The starting design is a nanobody with no reliably predicted resting place on its target, the cell division inhibitor SulA from Alkalimonas. Structures are modelled, and every effect on binding comes from a computed rating of the interface, not from an experiment.

Target: MSSPQSRKQTSMNISNQPGLHYCLPSAEQQESRYLHELLQQQQHAKGWTLILAPETTSLKVLADMEVFQQSRTLLIHRKQIQDLAGTLKKAILAGTCSCIINFAELTDLQQTHELSLLAESCGCAVYCFTTNTSWCH

Starting nanobody: QVQLQESGGGLVQAGGSLRLSCAASGNTDDFPLMGWYRQAPGKEREFVAAISDRGTTDYADSVKGRFTISRDNAKNTVYLQMNSLKPEDTAVYYCASPFNDYWGQGTQVTVSS

Residues are numbered sequentially along each chain, not by an antibody scheme. All changes are in the nanobody, whose binding loops are CDR1, CDR2 and CDR3.

## Mutant 1

Problem: Ser52Asp, Asp53Phe and Asp58Asn alter CDR2, where no contacts can yet be assigned. How does the mutant compare with the start?

Solution: It scores far above it and becomes the current lead. Asp52 hydrogen-bonds to SulA's Trp48 and rests against that ring and Leu74. Asn58 also meets Trp48 and hydrogen-bonds to the backbone of target Lys46, while Phe53 grazes Thr73. Polar groups finding partners around an aromatic ring may anchor the loop, though no single change can be credited.

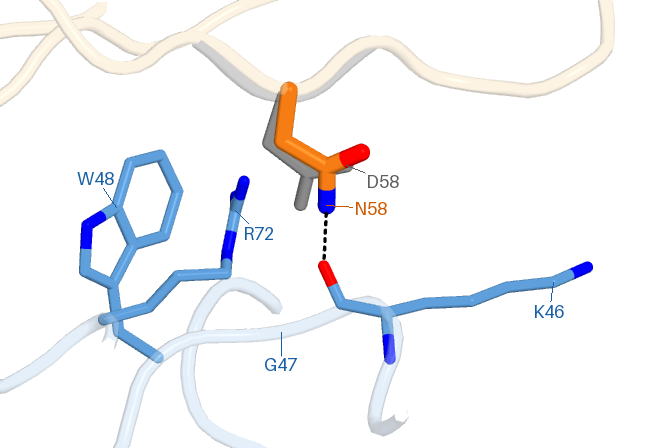
Asp58Asn near SulA's Lys46 and Trp48, with the old binder overlaid on the new pose, the old side chain gray, the new orange and target residues blue. In every panel, a dashed line is a polar contact in that particular model; the text goes by what most predictions agree on, which may be fewer bonds.

## Mutant 2

Problem: Asp52Leu and Asn58Val put hydrocarbon where CDR2 hydrogen-bonds to SulA's Trp48 and Lys46. What follows?

Solution: Predicted binding is much weaker, with no dependable placement. Neither new side chain can hydrogen-bond, which probably matters more than the added hydrophobic surface.

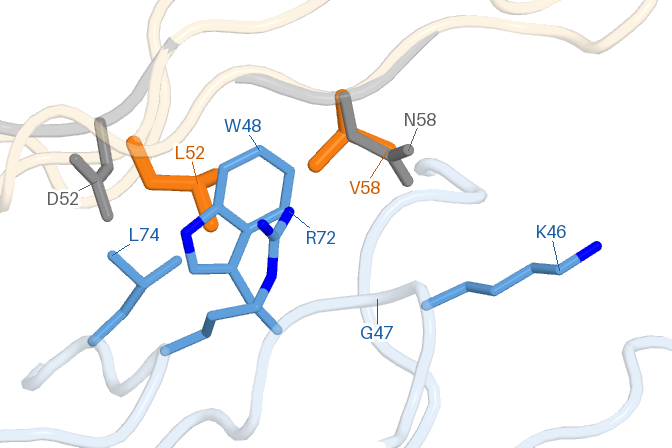
Asp52Leu and Asn58Val overlaid on the earlier pose, near SulA's Lys46, Trp48 and Leu74.

## Mutant 3

Problem: Asn58Val joins Phe99Tyr and Asp101Ser in CDR3. Asn58 bonds to SulA's Lys46, Asp101 forms a salt bridge with Lys90, and Phe99 nestles among Leu50, Leu74, Ile76, Ala91, Ala94 and Cys97. How does this fare?

Solution: It underperforms badly in silico, and its position becomes uncertain. The cause could be the missing polar interactions, a hydroxyl entering a nonpolar pocket, or both.

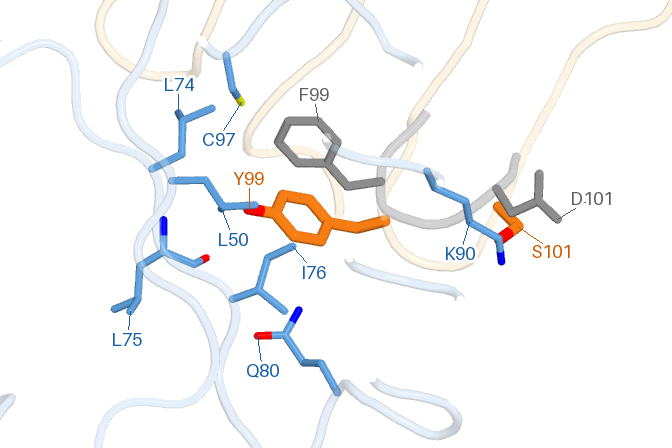
Phe99Tyr and Asp101Ser overlaid on the earlier pose, near SulA's Leu50, Ile76 and Lys90.

## Mutant 4

Problem: Ala50Gly, Ile51Thr and Asp52Tyr replace CDR2 residues that respectively lean on, brush and hydrogen-bond to SulA's Trp48. What is the effect?

Solution: The mutant is far inferior by the score and finds no settled orientation. Glycine removes a methyl group and tyrosine is much bulkier than aspartate, so the fit around Trp48 may be spoiled.

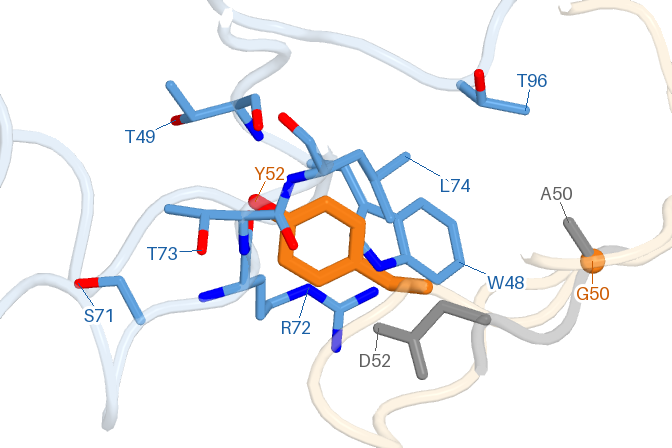
Ala50Gly and Asp52Tyr overlaid on the earlier pose, near SulA's Trp48 and Leu74.

## Mutant 5

Problem: Pro32 in CDR1 touches SulA's Leu74, and Arg54 in CDR2 hydrogen-bonds to the backbone of Thr73. What do Pro32Tyr and Arg54Thr do?

Solution: The design scores far below the current lead and cannot be placed reliably. Threonine may be too short to make arginine's bond, or tyrosine too large for its spot.

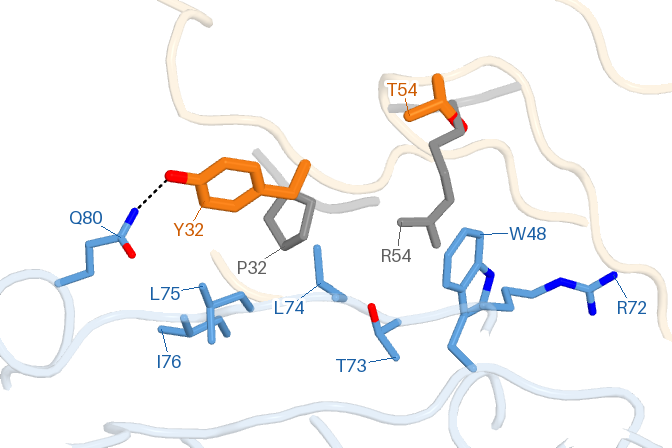
Pro32Tyr and Arg54Thr beside SulA's Thr73, Leu74 and Ile76.

## Mutant 6

Problem: Asp52Thr, Thr56Asn and Asp101Thr alter residues that contact SulA's Trp48, Arg72 and Lys90, respectively. How do these polar substitutes compare?

Solution: They give much weaker predicted binding and no trustworthy pose. With both carboxylates gone, the result suggests that polarity alone is not enough, although Asn56 may share the blame.

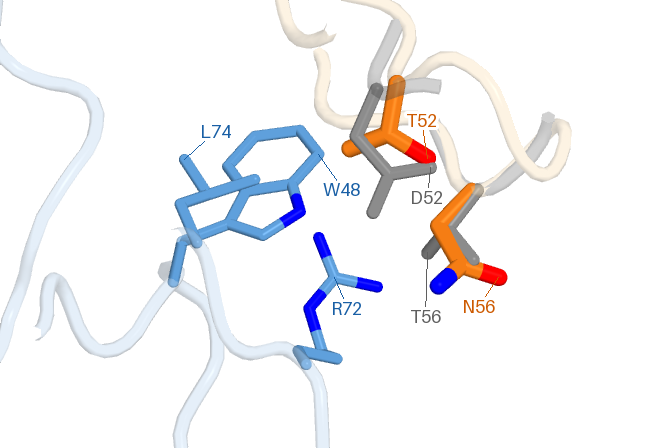
Asp52Thr and Thr56Asn overlaid on the earlier pose, near SulA's Trp48 and Arg72.

## Mutant 7

Problem: Asp52Ile, Thr56Asn and Phe99Tyr act on the contacts with SulA's Trp48, Arg72 and nonpolar pocket, respectively. What happens?

Solution: The mutant heavily underperforms in silico and docks differently. Ile52 now meets target Thr107, Tyr99 lies against Leu20, Tyr22 and Cys128, and Asn56 has no consistent partner. The move suggests that the original site no longer suits these side chains.

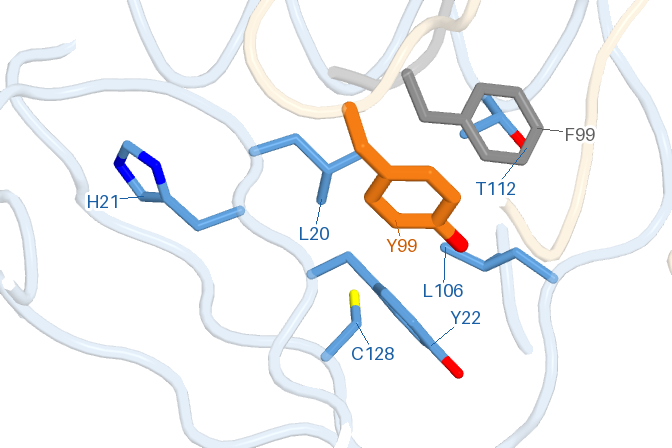
Phe99Tyr near SulA's Leu20, Tyr22 and Cys128, with the old binder overlaid on the new pose.

## Mutant 8

Problem: Leu33 in CDR1 sits against SulA's Trp48, Leu74 and Thr96. What does Leu33Ser do by itself?

Solution: It scores far below the current lead, leaving the pose undefined. Small, polar serine probably cannot fill the largely hydrophobic space that leucine occupies.

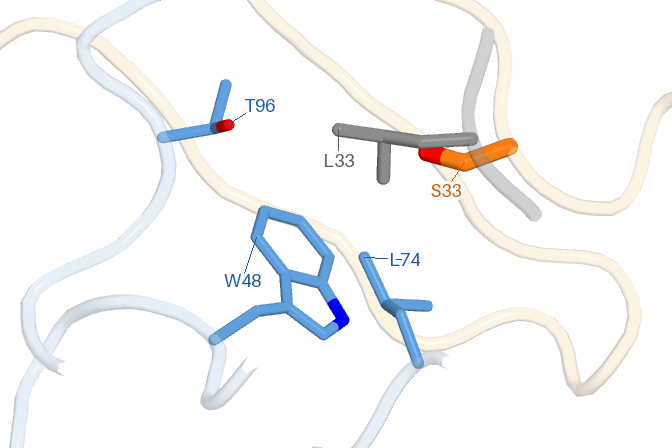
Leu33Ser overlaid on the earlier pose, near SulA's Trp48, Leu74 and Thr96.

## Mutant 9

Problem: Leu33Tyr and Ala50Ile enlarge two residues that touch SulA's Trp48. How does the design respond?

Solution: Predicted binding is far weaker, and the nanobody shifts. Tyr33 contacts target Leu74 and Leu75, hydrogen-bonding to the latter's backbone, while Ile50 meets Leu74. Both leave Trp48. Framework Tyr37 trades its hold on SulA's Ala94 for a bond to Thr96. The extra bulk seems to displace the binder, and the new contacts do not compensate.

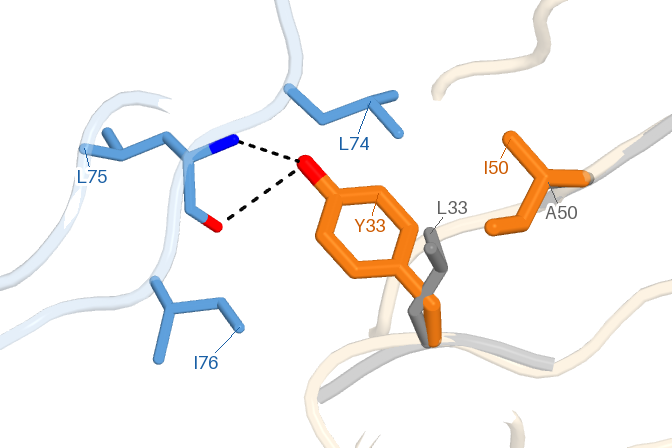
Leu33Tyr and Ala50Ile near SulA's Leu74 and Leu75, with the old binder overlaid on the new pose.

## Mutant 10

Problem: Pro32Leu replaces the CDR1 proline lying against SulA's Leu74. What is the result?

Solution: The mutant outperforms the current lead in silico and takes its place. Leu32 keeps the Leu74 contact and reaches Ile76, while the binder's Phe53 now also rests on Leu74. A longer aliphatic side chain likely covers this hydrophobic strand more fully.

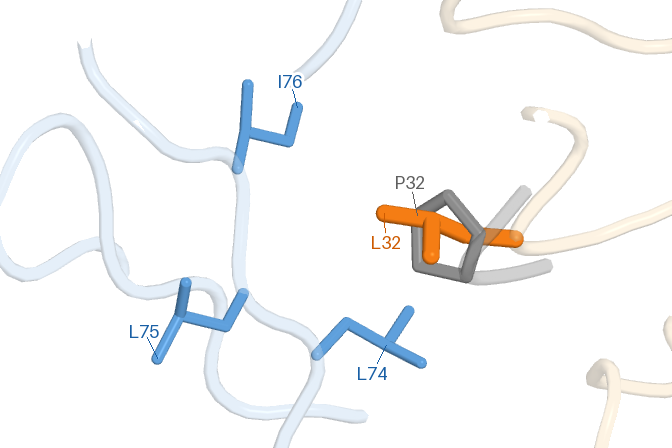
Pro32Leu beside SulA's Leu74, Leu75 and Ile76.

## Mutant 11

Problem: In the current lead, Asp101 lies against SulA's Lys90. How does Asp101Thr alone fare?

Solution: It is far inferior by the score. Thr101 still touches Lys90, but the binder's Tyr37 and Phe99 no longer press against Ala94 in the target helix. A negative charge near the lysine may help keep the binder seated there.

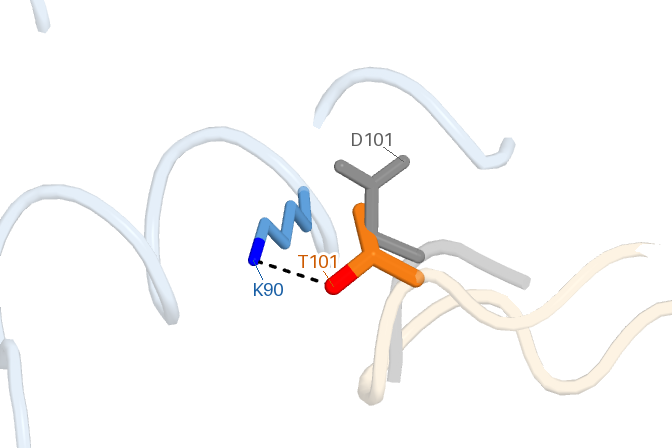
Asp101Thr beside SulA's Lys90.

## Mutant 12

Problem: Arg54Asp reverses the charge of the residue bonded to SulA's Thr73 backbone. What follows?

Solution: Predicted binding is much weaker, with no stable placement. Aspartate lacks arginine's reach and its ability to donate hydrogen bonds, which could explain this result and perhaps that of the Thr54 mutant.

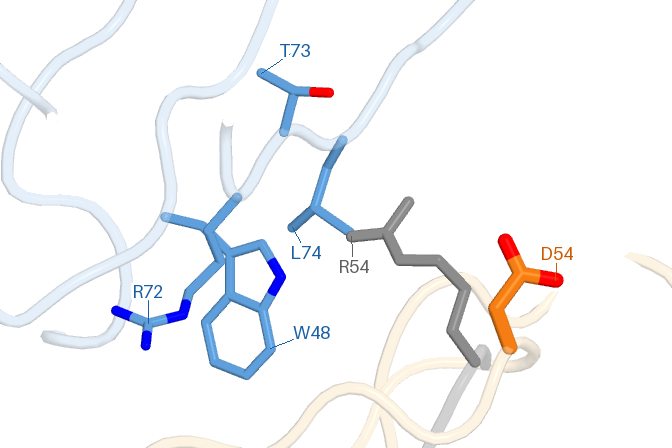
Arg54Asp near SulA's Arg72, Thr73 and Leu74.

## Mutant 13

Problem: Leu33Ala, Asp52Asn and Arg54Phe alter two partners of SulA's Trp48 and Leu74, along with the link to Thr73. How do they fare together?

Solution: The mutant scores far below the current lead and lacks a credible pose. Positions 33 and 54 have each proved sensitive alone, so this says little about asparagine at 52.

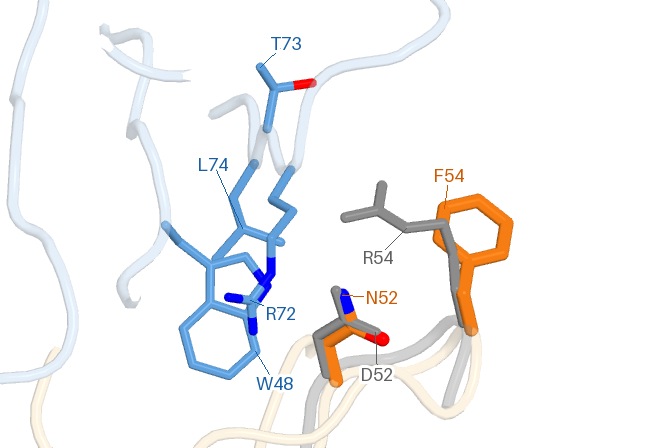
Asp52Asn and Arg54Phe overlaid on the earlier pose, near SulA's Trp48, Thr73 and Leu74.

## Mutant 14

Problem: Thr57 in CDR2 bonds to SulA's Arg72 through its own backbone, while Asn100 in CDR3 has no lasting target contact. What do Thr57Ala and Asn100Phe do?

Solution: The mutant is superior by the score and becomes the current lead. Ala57 retains the backbone bond, and Phe100 settles against target Ile76 and Gln80. The ring plausibly extends the hydrophobic interface, but neither change is tested alone.

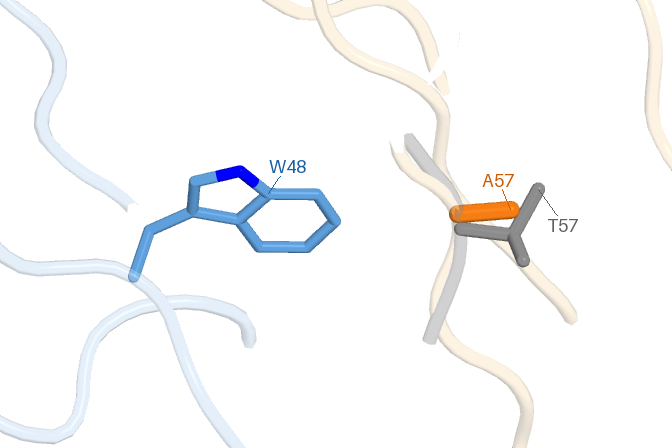
Thr57Ala with SulA's Trp48.

## Mutant 15

Problem: Phe99Tyr and Asp101Phe alter the occupant of SulA's nonpolar pocket and the neighbor of its Lys90. What happens?

Solution: The design underperforms by a wide margin in silico, and its orientation is unresolved. Losing Asp101 was already costly with threonine, so the harm cannot be pinned on Tyr99, though burying its hydroxyl may add to it.

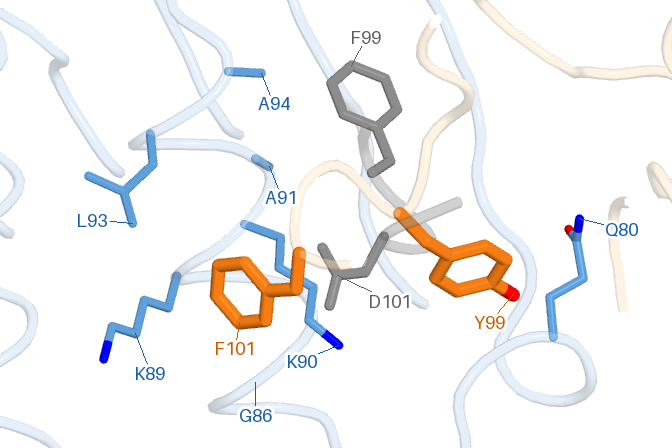
Phe99Tyr and Asp101Phe overlaid on the earlier pose, near SulA's Lys90, Ala91 and Ala94.

## Mutant 16

Problem: Thr56Ala trims a side chain touching SulA's Arg72, and Phe100Tyr adds a hydroxyl to the ring beside Ile76 and Gln80. What is the effect?

Solution: Predicted binding is far weaker, and no pose is convincing. The earlier contacts do not clearly explain so large a drop from such modest changes.

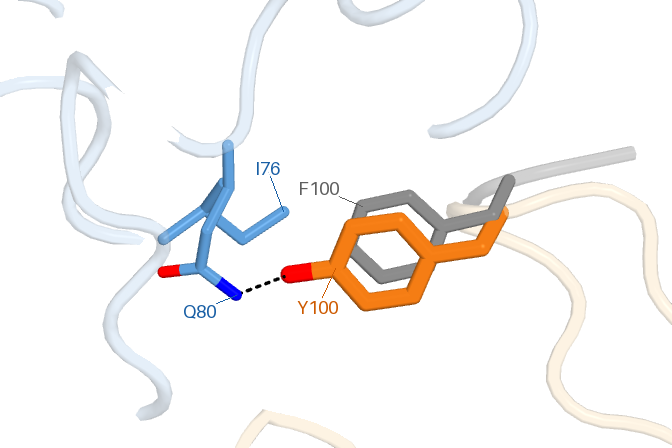
Phe100Tyr beside SulA's Ile76 and Gln80.

## Mutant 17

Problem: Asp29Arg and Asp101Lys make two acidic residues basic, one in CDR1 skimming SulA's Gln80 and the other against Lys90. How does this compare?

Solution: It scores far below the current lead, with no reliable docking. Repulsion between Lys101 and the target's Lys90 is a plausible cause, though Arg29 may contribute.

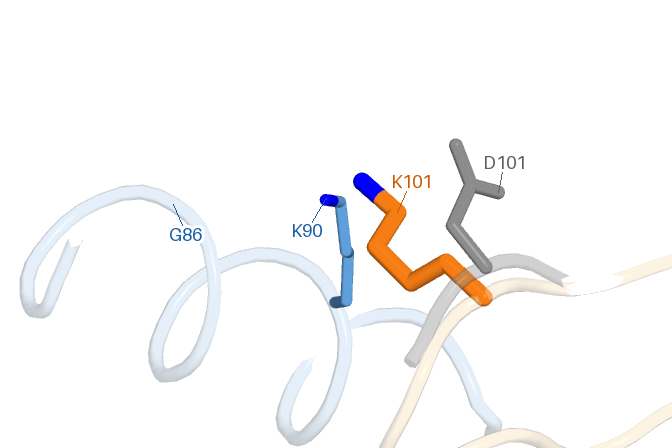
Asp101Lys overlaid on the earlier pose, near SulA's Gly86 and Lys90.

## What SulA asks of a binder

The best design is mutant 14, which carries Pro32Leu, Ser52Asp, Asp53Phe, Thr57Ala, Asp58Asn and Asn100Phe. It scores far above the start and has a confidently predicted interface.

Final nanobody: QVQLQESGGGLVQAGGSLRLSCAASGNTDDFLLMGWYRQAPGKEREFVAAIDFRGTANYADSVKGRFTISRDNAKNTVYLQMNSLKPEDTAVYYCASPFFDYWGQGTQVTVSS

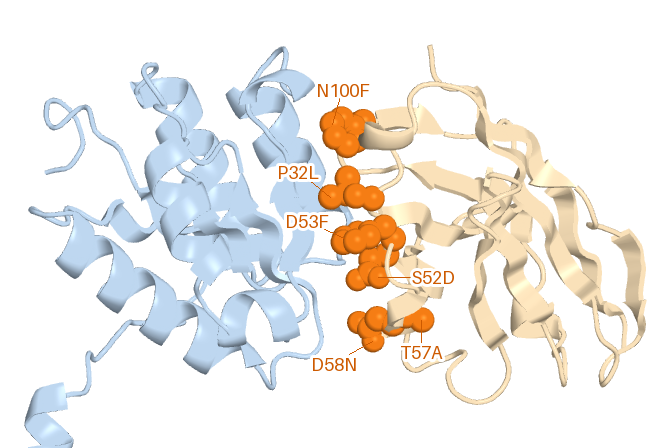
The whole final complex, with SulA pale blue, the nanobody pale orange and side chains that differ from the start as orange spheres.

The predictions favor close-fitting nonpolar cover for SulA's strand residues Trp48, Leu50, Leu74 and Ile76 and for the neighboring helix at Ala91 and Ala94. On the binder, that means leucines at 32 and 33, a small alanine at 50, and phenylalanines at 53, 99 and 100, with Phe99 filling the pocket.

Around this core, they favor specific polar partners: Asp52 for the target's Trp48, Asn58 for the Lys46 backbone, Arg54 for the Thr73 backbone and Asp101 beside Lys90. The binder's Thr56 and the backbone of residue 57 engage Arg72, while framework Tyr37 and Phe47 meet Ala94 and Thr96.

The clearest things to avoid, each tested alone, are serine at 33, aspartate at 54 and threonine at 101. The predictions also disfavor enlarging 33 and 50 together, replacing Asp52, Thr56 or Asn58, and putting tyrosine at 32, 99 or 100, but those warnings rest on combined changes and are less certain.